Shaping a nanobody against a bacterial TIGR04076 family protein

The target is a bacterial protein of the TIGR04076 family, or possibly one domain of it. The site considered here spans helices, strands and the loops beside them, and mixes acidic side chains with hydrophobic ones.

Target sequence: MRDLKVEVVEVKERCGARHKVGDTFYIRGEGTIEIPAGKRACIFALNSLFPFLTTKQREDELPDDDWIAETELLTCPDPKGVLFKVVPLK

The binder is a nanobody of 126 residues, which starts as: QVQLQESGGGLVQPGSSLRLSCAASGFHFDLYEMHWVRQAPGKGPEWVSIIRSDGGKTNYATSVKGRFSISRDNPSKTLYLQMNSLRPEDSAVYYCARGVGLTYRNYKPPRLFEYRGQGTQVTVSS

Predicted starting complex, target first:
Amino acid sequence: MRDLKVEVVEVKERCGARHKVGDTFYIRGEGTIEIPAGKRACIFALNSLFPFLTTKQREDELPDDDWIAETELLTCPDPKGVLFKVVPLK
Amino acid sequence: QVQLQESGGGLVQPGSSLRLSCAASGFHFDLYEMHWVRQAPGKGPEWVSIIRSDGGKTNYATSVKGRFSISRDNPSKTLYLQMNSLRPEDSAVYYCARGVGLTYRNYKPPRLFEYRGQGTQVTVSS
């Protein structure tokens, strides 16, 4: 099971949580999030990402053709909002 | 703004090989997963292949697996498709496409991608 880096790579038009490109947070171990001091993470984005994140941590256990294993880019619930890149750390 | 320009298509015989190129500009190419998509006359777009932003994982439609190979060169912002053992059913206009992000669901969502180029024609005729 691998830690994850979650990075904002695009803000399409707006973000109510005021995310900016480059904002980064981490999924550490089992069920833990690390947010850098003084930063925020949108709870609506986290809610939409959570089922993906827990499976993405175990992508090495997925079939090669699993869509979660091949996917790095996810949107927040607002289609005009934030694009996240989610990648495993080594 | 996002620009994608495909090249390398042509008219070839069955069993031939072709290498397609896609020149990308107007975005941070190395941050995005990339796709190849093809469209034959009178048909909808058919997804062909995906590659992660770092090139570390690839996947293919079952119709091309084992014959096609996707790759990328991030410094030159270029995506490639090596097509071997071409068949008449591979004839199509081929487009490269940028990933646009998925909204998570409990089941596999439709693939979403953005293509902006004119495509490159591949014709395989006996």

Residues are numbered sequentially along each chain, without an antibody numbering scheme. All structures and outcomes here are computed predictions, and no binding has been measured. Each variant is compared with the parent sequence, the best design up to that point.

Under the S53Y substitution in CDR2, interaction with the target is predicted to be disfavoured. Binder Ser53 hydrogen bonds to target Glu72 and Lys85, whereas the tyrosine variant cannot be placed reliably on the target. The ring is probably too large for this polar spot, and serine stays.

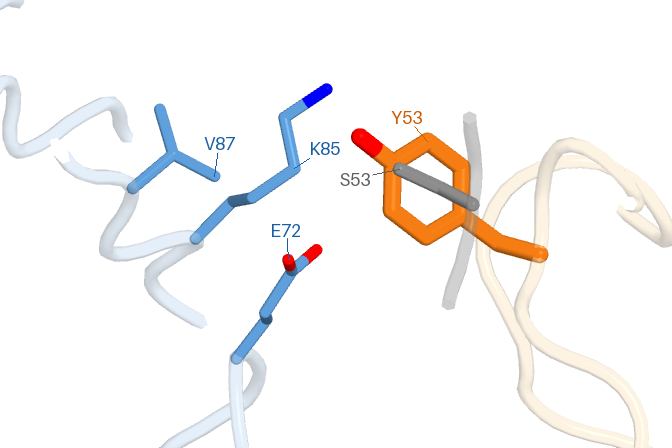
S53Y beside target Glu72, Lys85 and Val87, with the old side chain in gray, the new one in orange and target residues in blue. Each close-up shows one of several predicted models, with close polar atoms joined by dashes; a bond that most other predictions lack is treated as absent in the text.

For G101L in CDR3, the predicted consequence is a loss in complex formation. Binder Gly101 lies lightly against target Leu73, Leu74, Thr75 and Leu83. These mostly hydrophobic neighbours might seem to suit leucine, but no dependable complex emerges, suggesting that a large side chain does not fit the existing arrangement. Glycine stays.

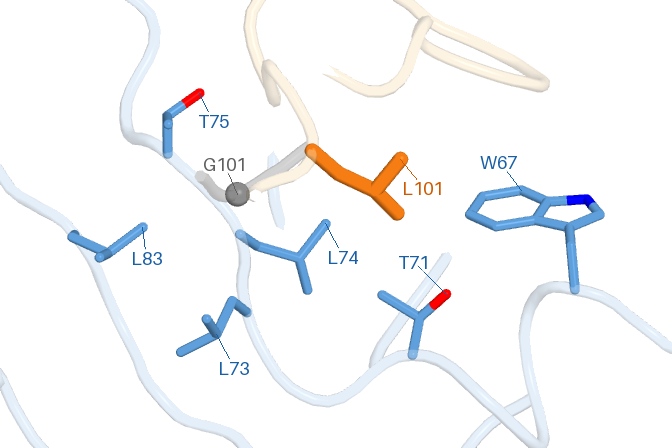
G101L laid onto the earlier design's pose, near target Leu73, Leu74, Thr75 and Leu83.

With E33Q in CDR1, binding is expected to increase relative to the parent sequence. Binder Glu33 hydrogen bonds to the backbone of target Glu72, but brings a negative charge close to that acidic residue. Gln33 keeps the bond, adds one to the backbone of target Leu73 and rests against that leucine. The neutral amide plausibly relieves repulsion while offering a good hydrogen bond donor. E33Q is carried forward.

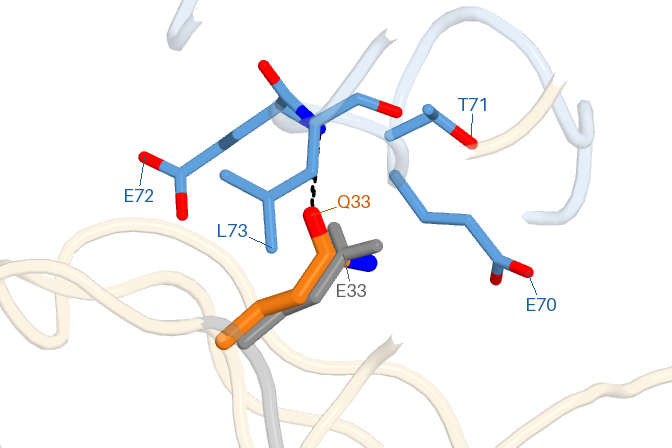
E33Q with target Glu70, Thr71, Glu72 and Leu73.

Under V100A and Y104P together in CDR3, the predicted interaction is essentially unaffected. Binder position 100 only grazes target Leu73 with either side chain. Binder Tyr104 lies against target Pro51, Phe52 and Trp67, while proline meets Ser48, Leu49 and Leu74 instead. Elsewhere, binder Arg98 gains a salt bridge to target Glu10, and binder Thr103 loses its hydrogen bond to target Thr75. These exchanges may cancel, and neither substitution is kept.

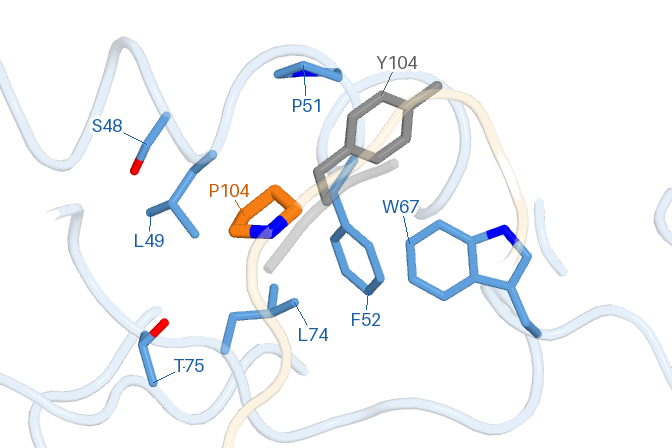
Y104P among target Ser48, Leu49, Pro51, Phe52, Trp67 and Leu74.

Pairing I50H with N59H in CDR2 brings a computed loss in complex formation. Like isoleucine, binder His50 touches target Glu70, and it adds a hydrogen bond to that residue's backbone. Binder His59 rests on target Asp64 and Glu70, giving up the asparagine's contact with Asp65 and hydrogen bond to Glu70. A salt bridge also forms between binder Lys65 and target Asp64. The lost asparagine bond may matter, but neither substitution can be blamed alone. Both are dropped.

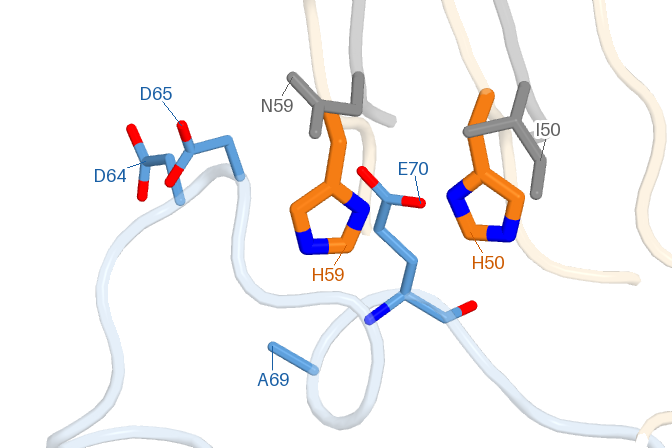
I50H and N59H with target Asp64, Asp65, Ala69 and Glu70.

With K57R in CDR2, binding is expected to stay level with the parent sequence. Binder Lys57 only brushes target Asp64 and Ala69, whereas arginine settles against Ala69 and forms a salt bridge with target Glu59. Surface salt bridges often barely repay the cost of displacing water, which may apply here. Lysine stays.

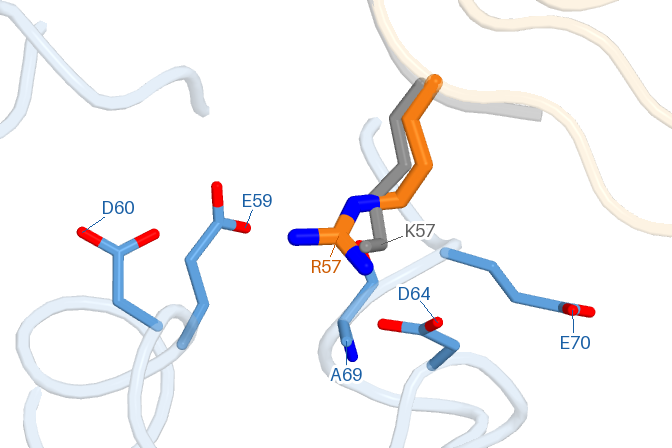
K57R near target Glu59, Asp64 and Ala69.

Under I50R in CDR2, the modelled interaction is disfavoured. Binder Ile50 sits against target Glu70, so a positive charge looks complementary, yet the variant finds no convincing placement. Together with the histidine variant, this hints that the position suits a compact, nonpolar side chain. Isoleucine is retained.

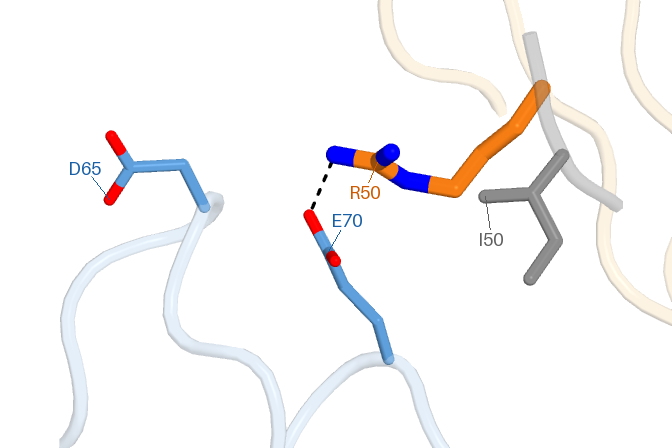
I50R beside target Asp65 and Glu70.

The predicted consequence of P109S in CDR3 is a loss in binding. Binder Pro109 leans on target Trp67, while serine makes no lasting contact. Polar contacts appear elsewhere, including one from binder Gln33 to target Thr71, but binder Leu102 loses its backbone bond to target Thr75 and Gln33 its bond to target Leu73. Proline probably both covers the tryptophan and steadies the loop, and it stays.

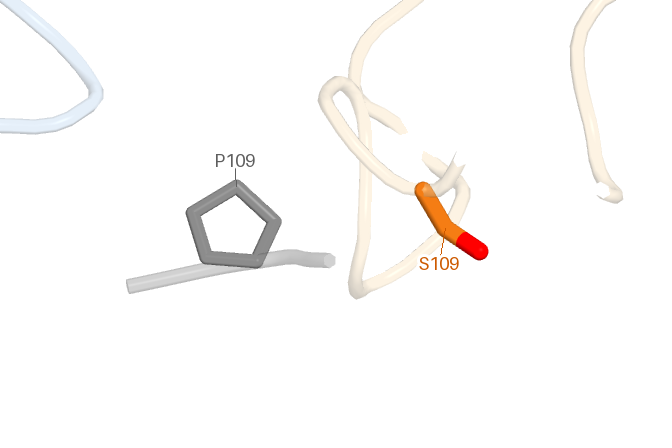
P109S with the old binder laid onto the new pose and no target residue close enough to draw.

Once T58A in CDR2 and L102V in CDR3 are introduced, binding is expected to increase. Binder position 58 has no stable target contact before or after. Binder Val102 keeps the backbone hydrogen bonds to target Leu73 and Thr75 but sheds leucine's packing against Trp67 and Thr71. Binder Asn59 gains a bond to the backbone of target Asp64, while binder Gln33 loses its bond to Leu73. The contacts do not clearly explain the gain, nor can it be assigned to either substitution. Both enter the parent sequence.

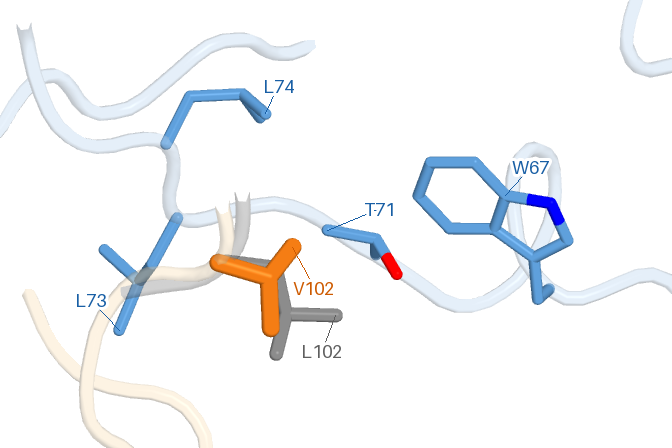
L102V with target Trp67, Thr71, Leu73 and Leu74.

Under G101Q in CDR3, interaction is predicted to be disfavoured. Where glycine only skims the surface, binder Gln101 touches target Thr71 and takes over the backbone bonds to target Leu73 and Thr75 from binder Val102. Binder Thr103 also loses its bond to Thr75. The loop appears to slip by a residue along the target strand, again suggesting little room at position 101. Glycine is kept.

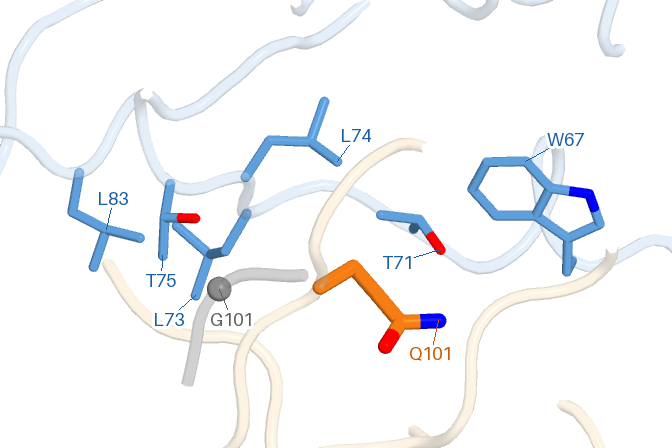
G101Q with target Thr71, Leu73, Leu74 and Thr75.

For L31N in CDR1, the computed consequence is a gain in complex formation. Binder Asn31 preserves leucine's contact with target Val9 and adds a hydrogen bond to target Lys85. Binder Ser53 lets go of that lysine, and binder Thr103 loses its bond to target Thr75. A small amide seems to suit this boundary between nonpolar and charged surface. L31N is carried forward.

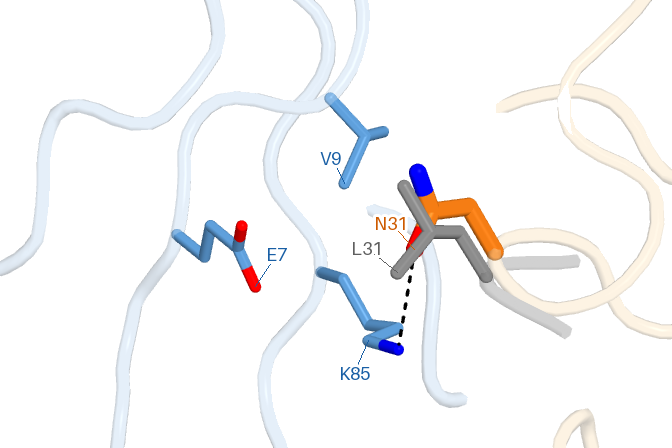
L31N beside target Glu7, Val9 and Lys85.

With T103S in CDR3, binding is expected to remain level with the parent sequence. Binder Thr103 now only grazes target Leu74 and Thr75, and serine restores the hydrogen bond to Thr75. That bond apparently contributes little, and threonine stays.

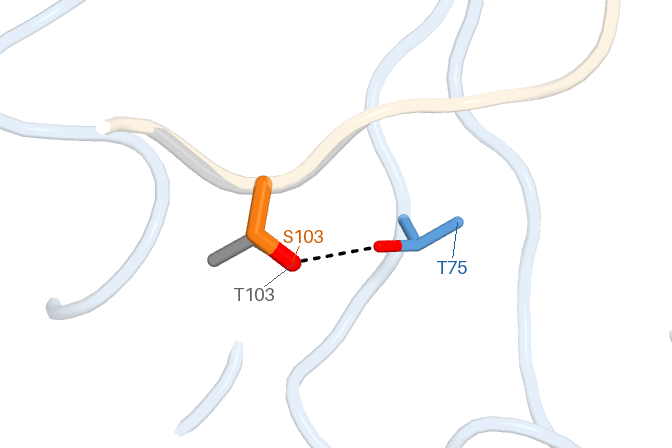
T103S next to target Thr75.

Under Y32F in CDR1 combined with P109S in CDR3, the predicted interaction is disfavoured. Binder Tyr32 hydrogen bonds to target Glu10 and touches Leu83. Phenylalanine lacks the hydroxyl and simply packs against target Val9, Glu10, Leu73 and Leu83. Binder Ser109 again leaves target Trp67, as does binder Lys108, although binder Val102 and Tyr107 move against it. Since P109S is unfavourable alone, the effect of Y32F remains uncertain. Neither is kept.

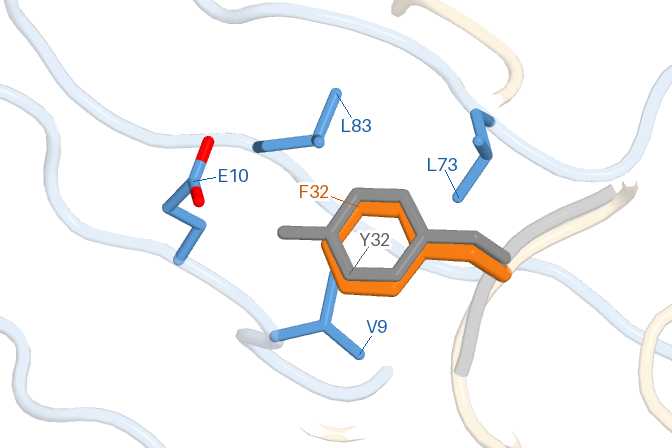
Y32F among target Val9, Glu10, Leu73 and Leu83.

R111S in CDR3 brings a predicted loss in complex formation. Binder Arg111 forms a salt bridge with target Glu70, whereas serine has no persistent partner. Binder Lys108 and Pro109 also come away from target Trp67, while CDR1 gains contacts with target Leu73. Arginine may therefore anchor this stretch of CDR3 as well as pairing charges, and it is retained.

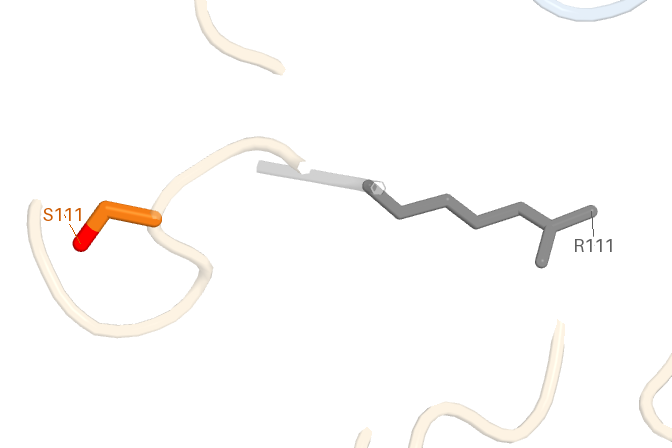
R111S with the old binder laid onto the new pose and no target residue near enough to show.

When T103S and Y104P are combined in CDR3, binding is expected to stay about level. Binder position 103 still only brushes target Thr75. Binder Pro104 again trades target Pro51, Phe52 and Trp67 for Ser48, Leu49 and Leu74, and binder Arg105 also reaches Ser48. The two ways of packing seem roughly equivalent, and the parent sequence stands.

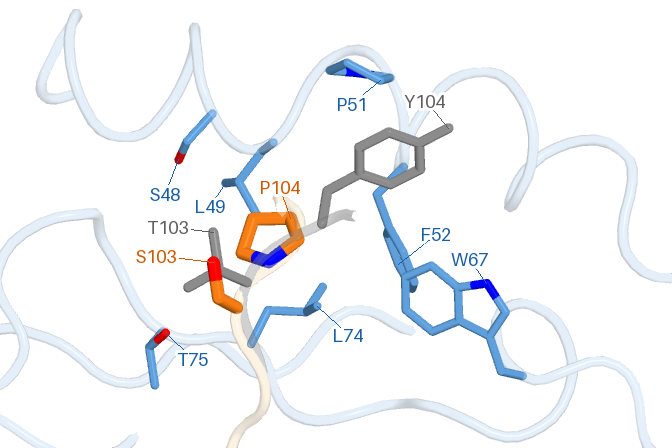
T103S and Y104P with target Ser48, Leu49, Pro51, Phe52, Trp67, Leu74 and Thr75.

Under Y107P in CDR3, the modelled interaction is essentially unaffected. Binder Tyr107 makes only glancing contact with target Trp67 and proline makes none that lasts, so there is probably little to lose. The substitution is not adopted.

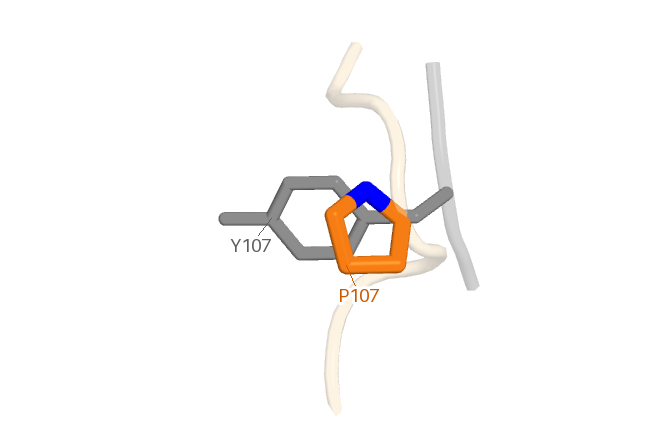
Y107P, with no target residue close enough to draw.

The best design carries L31N, E33Q, T58A and L102V. It is predicted to bind far better than the starting nanobody, although confidence in its modelled interface is moderate.

Final sequence: QVQLQESGGGLVQPGSSLRLSCAASGFHFDNYQMHWVRQAPGKGPEWVSIIRSDGGKANYATSVKGRFSISRDNPSKTLYLQMNSLRPEDSAVYYCARGVGVTYRNYKPPRLFEYRGQGTQVTVSS

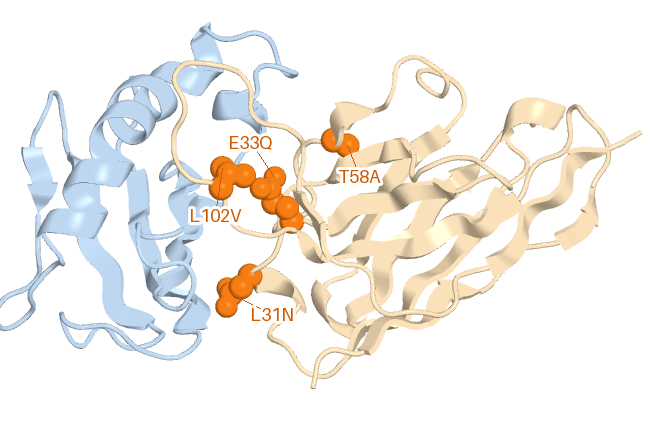
The whole final complex, with the target in pale blue, the binder in pale orange and the side chains changed by L31N, E33Q, T58A and L102V as orange spheres.

The predictions favour a binder that follows the target's backbone from Glu70 to Thr75. Binder position 33 does better with a neutral amide than with an acid beside target Glu72. Binder Val102 pairs its backbone with target Leu73 and Thr75, an arrangement that seems to depend on the small size of Gly101. Nearby, the favoured design places Asn31 against target Val9 and Lys85, Tyr32 against target Glu10, and a small polar Ser53 against target Glu72.

Around target Glu70, the predictions favour keeping the binder's nonpolar Ile50, hydrogen bonding Asn59 and positive Arg111, with Pro109 covering target Trp67. Binder Arg52 and Lys57 supply further salt bridges, to target Glu59 and Asp64 respectively. Binder positions 57, 100, 103, 104 and 107 tolerate the substitutions tried without a predicted gain. The changes to avoid are bulky side chains at 53 or 101, arginine at 50, paired histidines at 50 and 59, and serine in place of Pro109 or Arg111.